# Side-chain replacements in a minibinder against a YjjG-family nucleotidase

The binder covered a surface of helices and adjoining loops, part charged and part hydrophobic, on a YjjG-family noncanonical pyrimidine nucleotidase from Bacteroidota. All structures and binding effects described here were computed, and none was measured.

Target (possibly one domain of the protein): MPNNIFFDLDHTIWDFDANADETLRELYEFYQLAQYSDHTPDEFVAIYYEKNDALWTLYRQHKIKKELLRTKRFTDTFLEMGVQANDIPQDIWDRYLDICPTKTKLMPGAIETLDYLTGKYDIHLITNGFAETQRRKLKHSNLEKYFKTLTISEEVGVQKPHPEIFSAALKNAGSSLSQSSYVGDNPIADVQGGLNSGWKVFWYNPHDKDLSDELLTHSNLRMILELKELITQL

Starting binder, 80 residues: MSEEKREKLLEKLEEFLEAFLDSNGNSPETESILSELEDSEYEEEFLDYGILATYLSSKNMSREEAIEMILEEYKSFLEE

Folding the sequences together gives this model.
């Protein structure tokens, strides 16, 4: 029986940074934000990332709801840019949600790796995010065909690194932990979450970032710099 | 924060949201409400919630439902 391999989506397969950056720059031009603020497109994008990261932390802690996160990441950005509340485009949050998941940039080697693995493994997804958004990313990037099961945090009701989402993924796949490996980029959600749940974890670390010595020496952890390393290391 | 202060702040937010929705944005009435707040962080929170209320009301949610949802969320936020 083939072993099972589970992937994170954002920053592992789907190039979130490149796709979000492109979307935000399109929105900057579409709304002509230069007319309202001296902030450059680079500054707009940087402020947005800071606000979005902070709000996702609150959302994971159940301190804010999805609707507030979706609007507040933009309103906080615009208010910091000095844009008056009445000048904030009221449809920008919907336009972002319409456009961003349609972007198709993937992490280097993603398709080559998935094409190789599909004939040899059952492939599954474990992703933190909103169900409609994550499914649209898969559809528009032609990734749906690779994944036998999808485990999405919004549908489970808990997010990585909570062990319940990893358990749900095994149940969805009909797989045992001993026949499963996990691939992700995030040191907390993917690496700590996977290792604490007893998984074999491939840490996708394309920028060669550091990790604690305890984690780096963990017998279930393997660091990879390129996704294609999975072809020789599985 | 005391229970009395929390309840007062929620009453102020409700007053603000009604005014913000009535004026379709920030206005002299909403600015008057904001000026009564002791901390600029509350003013920024009120503005964020005003914009959220406008967005939710533009969708399939009634004005009363939007305000109620926001007050419930803010109450939970304040209890930390």
């Amino acid at each position: 029986m083939p072993n099972n391999i589970f992937f994170d989506l954002d920053h592992t397969i789907w190039d979130f940074d490149a796709n979000a950056d492109e979307t935000l720059r399109e929105l900057y031009e579409f709304y002509q934000l230069a007319q309202y603020s001296d902030h450059t497109p680079d500054e707009f994008v940087a402020i947005y990332y800071e606000k979005n990261d902070a709000l996702w932390t609150l959302y994971r802690q159940h301190k804010i709801k999805k609707e507030l996160l979706r609007t507040k990441r933009f309103t906080d950005t615009f208010l910091e840019m000095g844009v008056q509340a009445n000048d904030i485009p009221q449809d920008i949050w919907d336009r972002y949600l319409d456009i961003c998941p349609t972007k198709t940039k993937l992490m280097p080697g993603a398709i080559e790796t998935l094409d190789y693995l599909t004939g040899k493994y059952d492939i599954h997804l474990i992703t933190n995010g909103f169900a409609e958004t994550q499914r649209r990313k898969l559809k528009h990037s032609n990734l749906e065909k690779y994944f036998k099961t999808l485990t999405i945090s919004e549908e489970v009701g808990v997010q990585k690194p909570h062990p319940e989402i990893f358990s749900a993924a095994l149940k969805n796949a009909g797989s045992s932990l001993s026949q499963s490996s996990y691939v992700g980029d995030n040191p907390i959600a993917d690496v700590q979450g996977g290792l604490n749940s007893g998984w074999k974890v491939f840490w996708y670390n394309p920028h060669d970032k550091d990790l604690s010595d305890e984690l780096l020496t963990h017998s279930n952890l393997r660091m990879i710099l390129e996704l294609k390393e999975l072809i020789t290391q599985l | 924060m005391s229970e009395e202060k929390r309840e007062k702040l929620l009453e102020k937010l409700e007053e603000f949201l009604e005014a913000f929705l009535d004026s379709n944005g920030n206005s002299p009435e909403t600015e008057s409400i904001l000026s009564e707040l002791e901390d600029s962080e509350y003013e920024e929170e009120f503005l964020d919630y005003g914009i959220l209320a406008t967005y939710l009301s533009s969708k399939n949610m009634s004005r009363e439902e939007a305000i109620e949802m926001i007050l419930e969320e803010y109450k939970s936020f304040l209890e930390e």

All replacements were made in the binder. Each variant was built on and compared with the baseline, the best design up to that point.

## 1. Glu73Leu and Phe77Tyr

With Glu73Leu and Phe77Tyr in helix 4, computed binding went down. Glu73 had rested against target Ile64, Lys65 and Leu68 and hydrogen-bonded to the Lys65 backbone, while Phe77 had grazed Lys63. The variant had no reliable placement. Leucine's side chain cannot form that bond, a possible cause, but the replacements were not separated.

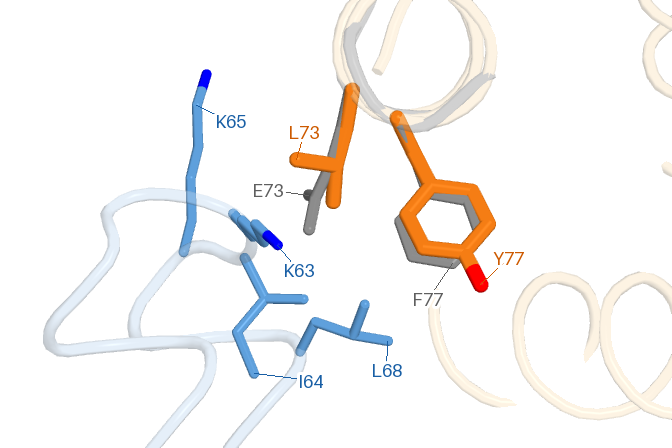
Glu73Leu and Phe77Tyr overlaid on the earlier pose near target Lys63, Ile64, Lys65 and Leu68, with old side chains gray, new ones orange and target residues blue. These views use one predicted model apiece and draw its polar contacts as dashes; the text follows the consensus of the predictions, so the two can differ.

## 2. Leu47Val and Lys59Glu

Leu47Val in helix 3 and Lys59Glu in the following loop made the binder less likely to bind, by the model. Leu47 had only brushed target Ala85, but Lys59 had formed a salt bridge with Asp94. No dependable pose emerged, and the charge reversal was the more obvious suspect.

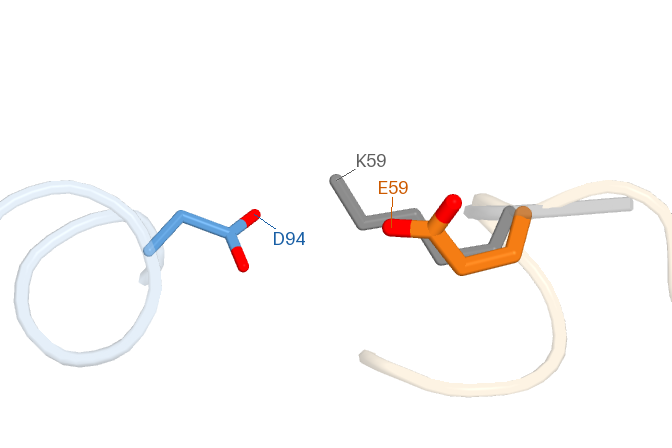
Lys59Glu overlaid on the earlier pose beside target Asp94.

## 3. Tyr55Arg

Tyr55Arg, in helix 3, lowered computed binding. The tyrosine had lain against target Thr71, Trp93 and Asp94, hydrogen-bonding to the aspartate. Arginine could in principle pair with Asp94, yet the variant's pose was uncertain, suggesting that a positive charge was no substitute for the ring.

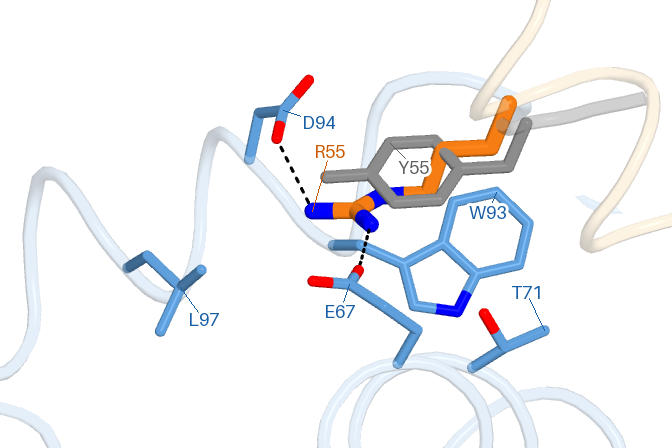
Tyr55Arg among target Glu67, Thr71, Trp93, Asp94 and Leu97.

## 4. Thr54Pro and Glu80Ile

Computed binding fell with Thr54Pro in helix 3 and Glu80Ile at the C-terminus. The original residues had made only marginal contact, with target Gln90 and Lys63 respectively. Proline disrupts helical hydrogen bonding, which may explain why no convincing complex formed, although it was not tested alone.

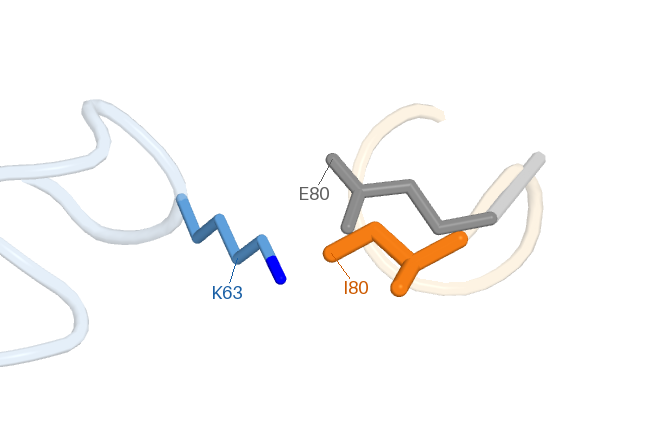
Glu80Ile overlaid on the earlier pose near target Lys63.

## 5. Lys59Glu

On its own, the loop replacement Lys59Glu also sent computed binding down. It removed the salt-bridge partner of target Asp94, and the binder's placement became uncertain, plausibly through repulsion between the acids. This replacement could therefore account for variant 2 without Leu47Val.

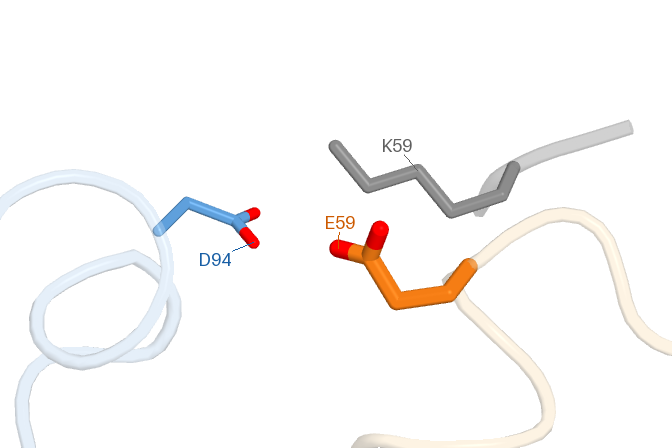
Lys59Glu beside target Asp94.

## 6. Leu56Phe and Glu73Asp

Leu56Phe in helix 3 and Glu73Asp in helix 4 raised computed binding sharply, and this variant became the baseline. Leu56 had packed against target Glu67, whereas the larger phenylalanine also reached Leu68 and Thr71. The shorter Asp73 kept Leu68 but exchanged Ile64 and Lys65 for packing and a salt bridge with Lys72.

The pose shifted as well. Binder Tyr49 gained target Lys72 and Ile51 gained Gln90, while Asn26 lost its backbone bond to Asn86. Binder Asp48 lost its salt bridge to Lys72 and now touched Thr75 without a hydrogen bond. Broader packing may have helped, but neither replacement could be credited individually.

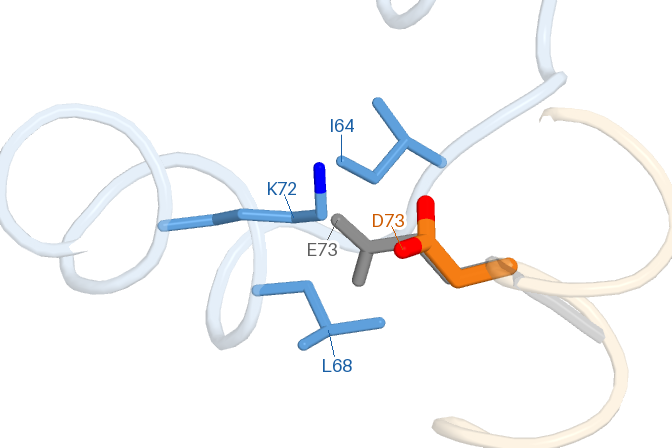
Glu73Asp near target Ile64, Leu68 and Lys72, with the old binder overlaid on the new pose.

## 7. Glu44Gln

Glu44Gln, in helix 3, left computed binding essentially unchanged and was not kept. Both side chains lay against target Leu79, so the charge seemed to matter little. Elsewhere, binder Lys59 regained its salt bridge with target Asp94, and Asp73 stopped packing against Lys72.

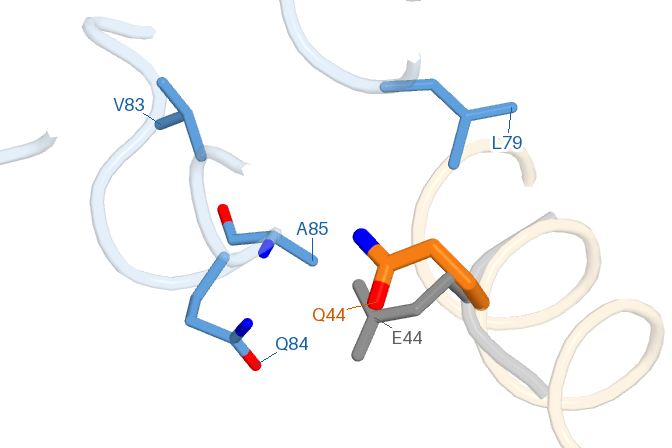
Glu44Gln near target Leu79, Val83, Gln84 and Ala85.

## 8. Glu44Ser and Ile51Tyr

The helix 3 pair Glu44Ser and Ile51Tyr made the binder much less likely to bind, by the model. Glu44 had contacted target Leu79, and Ile51 had sat against Ala85 and Gln90. The variant found no settled position. Serine may have been too short or tyrosine too bulky, or both.

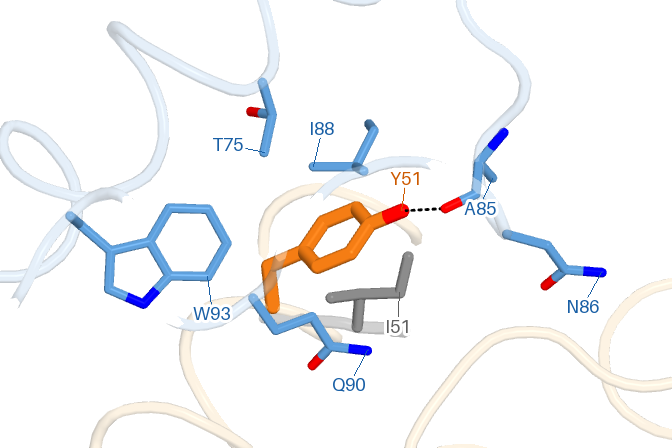
Ile51Tyr among target Thr75, Ala85, Asn86, Ile88, Gln90 and Trp93.

## 9. Leu52Ala and Met61Glu

Computed binding dropped steeply with Leu52Ala in helix 3 and Met61Glu in the next loop. Leu52 had packed against target Thr71, Thr75 and Trp93, and Met61 against Glu67. No trustworthy pose remained. Alanine removed hydrophobic bulk and glutamate introduced an acid near another acid, so either could have been responsible.

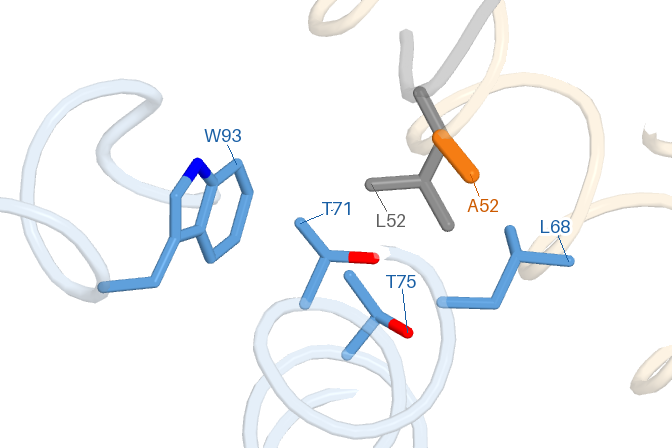
Leu52Ala facing target Leu68, Thr71, Thr75 and Trp93.

## 10. Ile51Ala and Phe56Tyr

Combining Ile51Ala and Phe56Tyr in helix 3 brought computed binding far down. Ile51 had met target Ala85 and Gln90, and Phe56 had covered Glu67, Leu68 and Thr71. One site lost bulk and the other gained a hydroxyl, but the uncertain pose did not reveal which mattered.

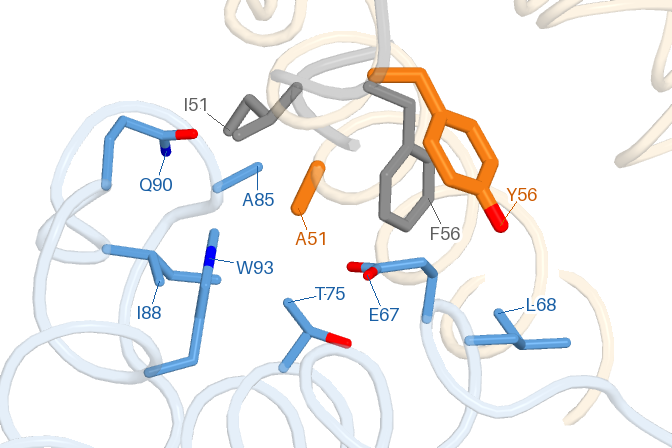
Ile51Ala and Phe56Tyr with target Glu67, Leu68, Thr75, Ala85, Ile88, Gln90 and Trp93.

## 11. Ser76Lys

By the model, Ser76Lys in helix 4 left the binder far less likely to bind. Serine had merely skimmed target Lys63, yet the variant could not be placed reliably. The added positive charge may have been unfavorable in this baseline, though so faint a contact explained little.

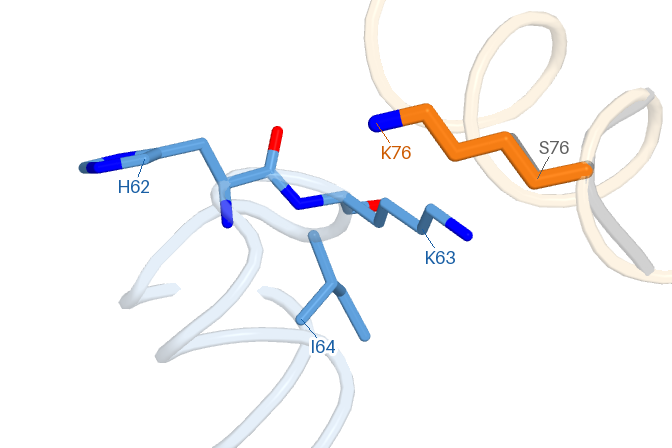
Ser76Lys overlaid on the earlier pose near target His62, Lys63 and Ile64.

## 12. Ile70Tyr

Ile70Tyr, also in helix 4, caused a large fall in computed binding. Ile70 had no consistent contact with the target, and the variant had no well-defined pose. The contacts did not explain this result, though the larger ring may have disturbed the binder's own packing.

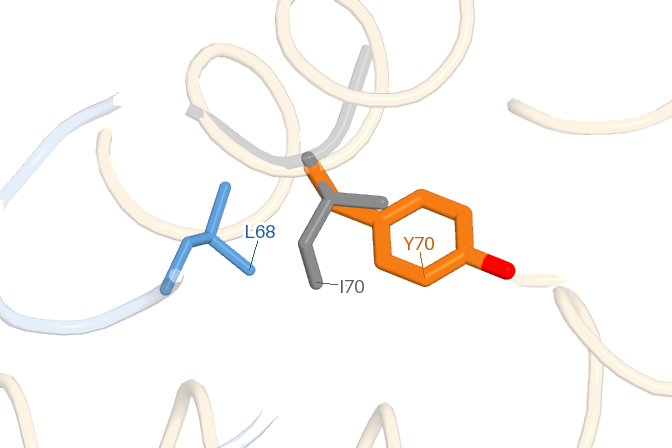
Ile70Tyr overlaid on the earlier pose near target Leu68.

## 13. Phe56Tyr

Computed binding went down sharply with Phe56Tyr alone. Adding a hydroxyl to this helix 3 ring, which had rested on target Glu67, Leu68 and Thr71, left the pose unresolved. The hydroxyl may have lacked room or a suitable partner. Variant 10 thus said little about Ile51Ala.

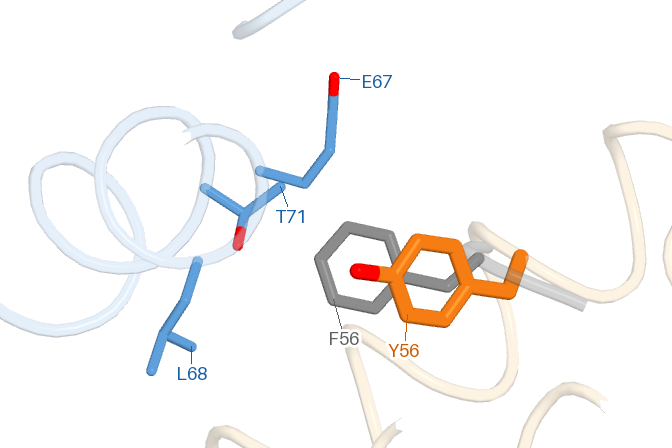
Phe56Tyr beside target Glu67, Leu68 and Thr71.

## 14. Asp48Ser

With Asp48Ser in helix 3, computed binding went up, giving a new baseline. Aspartate had simply leaned on target Thr75, whereas serine hydrogen-bonded to Thr75 and Asp76. A small neutral donor probably suited the acidic Asp76 better than another carboxylate did. Binder Asn26 recovered its backbone bond to target Asn86, Leu47 met Leu79 and Ile51 met Thr75, although Asp73 parted from Lys72.

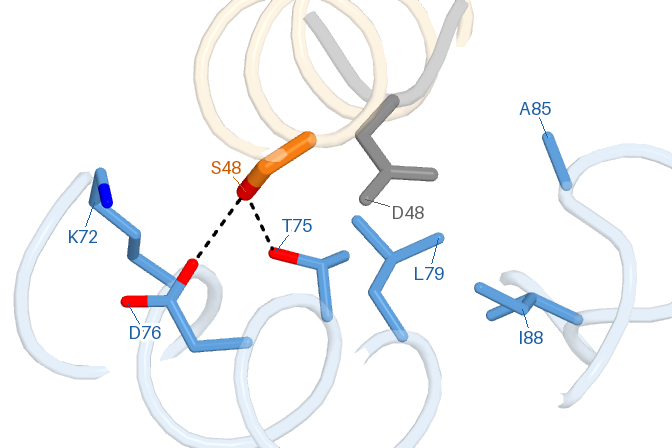
Asp48Ser among target Lys72, Thr75, Asp76, Leu79, Ala85 and Ile88.

## 15. Ser76Lys and Glu80Ile

Together, Ser76Lys in helix 4 and the terminal Glu80Ile made the binder more likely to bind, by the model, and both were carried forward. Lys76 packed against target Lys63, which serine had grazed, despite lying near the like-charged Lys65. Ile80 had no lasting contact, and binder Glu79 took over Glu80's salt bridge to Lys63. Binder Asp73 also came to rest on target Lys65.

Both replacements had appeared in poorer variants. The different result for Ser76Lys could have reflected Ile80, the newly present Ser48, or both.

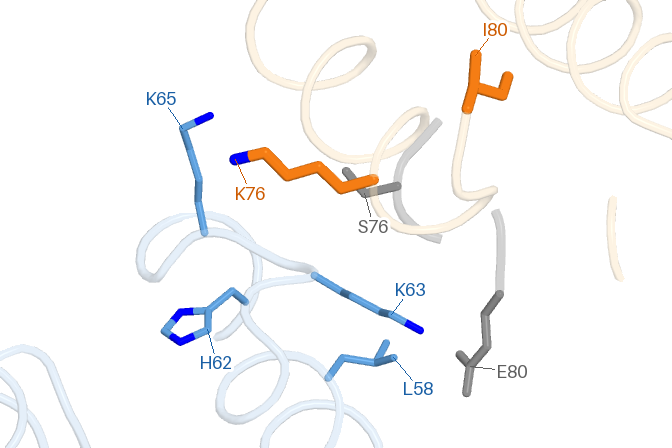
Ser76Lys and Glu80Ile near target Leu58, His62, Lys63 and Lys65.

## 16. Ile51Ser and Phe56Trp

Ile51Ser with Phe56Trp, both in helix 3, greatly reduced computed binding. Ile51 had nestled among target Thr75, Ala85, Ile88 and Gln90, whereas serine lost Ala85 and scarcely reached the others. Trp56 kept target Glu67 but traded Leu68 for packing and a hydrogen bond with Thr71. Binder Leu52 also lost target Trp93. Diminished hydrophobic packing was a plausible cause, though neither replacement was isolated.

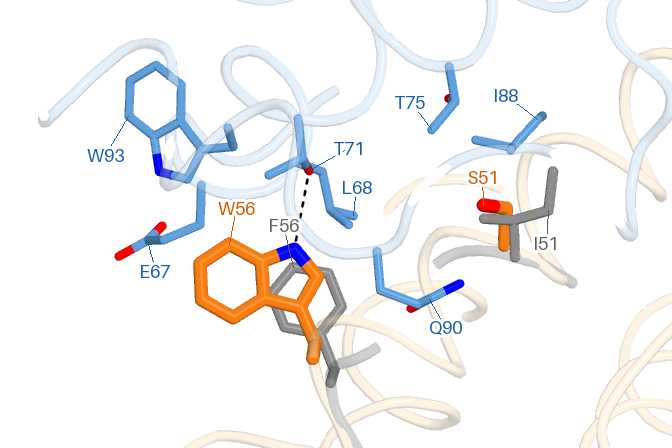
Ile51Ser and Phe56Trp with target Glu67, Leu68, Thr71, Thr75, Ile88, Gln90 and Trp93.

## 17. Leu52Ile and Thr54Gln

Computed binding rose with Leu52Ile and Thr54Gln in helix 3, and the pair entered the baseline. Ile52 retained leucine's contacts with target Leu68, Thr71 and Lys72 but gave up Thr75 and Trp93. The longer Gln54 hydrogen-bonded to target Gln90, which threonine had only brushed, and binder Tyr55 added a backbone bond to the same residue. These bonds may have outweighed the lost packing, but the individual contributions remained unknown.

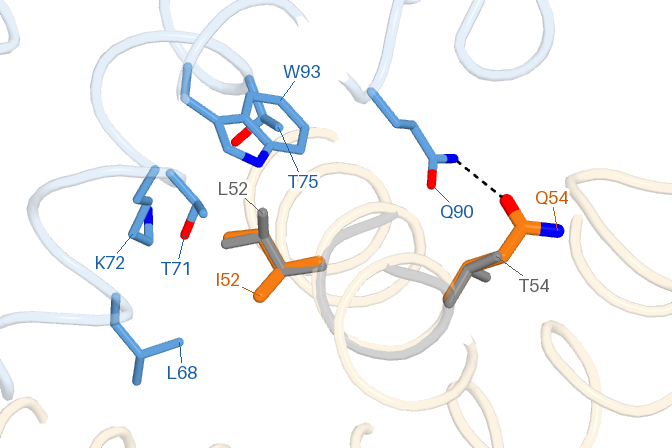
Leu52Ile and Thr54Gln with target Leu68, Thr71, Lys72, Thr75, Gln90 and Trp93.

## 18. Glu44Gly and Tyr55Leu

After Glu44Gly and Tyr55Leu in helix 3, the binder was much less likely to bind, by the model. Position 44 touched target Leu79 only faintly before and after. Leu55 kept Trp93 but lost tyrosine's packing on target Thr71, Gln90 and Asp94 and its hydrogen bonds to the latter two. Binder Ile51 and Gln54 also let go of Gln90. Losing tyrosine was the likelier cause, although glycine can destabilize a helix.

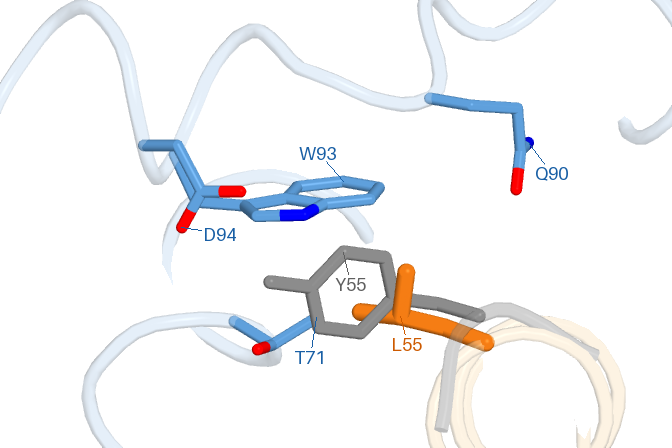
Tyr55Leu facing target Thr71, Gln90, Trp93 and Asp94.

## The final design and the target's preferences

Variant 17 was the best overall, with a confidently modelled interface and computed binding far above the starting design's. It carried Asp48Ser, Leu52Ile, Thr54Gln, Leu56Phe, Glu73Asp, Ser76Lys and Glu80Ile.

Final binder: MSEEKREKLLEKLEEFLEAFLDSNGNSPETESILSELEDSEYEEEFLSYGIIAQYFSSKNMSREEAIEMILEDYKKFLEI

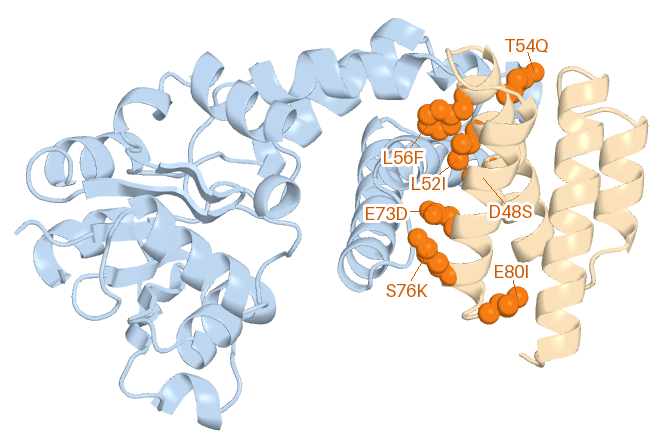
The final complex, with the target pale blue, the binder pale orange and side chains that differ from the start as orange spheres.

The predictions favored an interface carried by binder helix 3. Its hydrophobic face comprised isoleucine at 51 against target Thr75, Ala85, Ile88 and Gln90, leucine or isoleucine at 52 against Leu68, Thr71 and Lys72, and phenylalanine at 56 against Glu67 and Thr71. Tyrosine at 55 supplied both a ring for target Trp93 and a hydrogen bond to Asp94. Small, neutral serine suited position 48 beside target Thr75 and Asp76, and glutamine at 54 reached Gln90. In helix 4, acids at 72 and 73 complemented the target's Lys65 region, and Phe77 rested on Leu58.

The predictions disfavored arginine at 55, tyrosine at 56 or 70, and glutamate at 59, while lysine at 76 depended on the rest of the sequence. On the weaker evidence of paired replacements, they also argued against shrinking positions 51 or 52, tyrosine at 51, leucine at 55 or 73, tryptophan at 56, and proline within helix 3.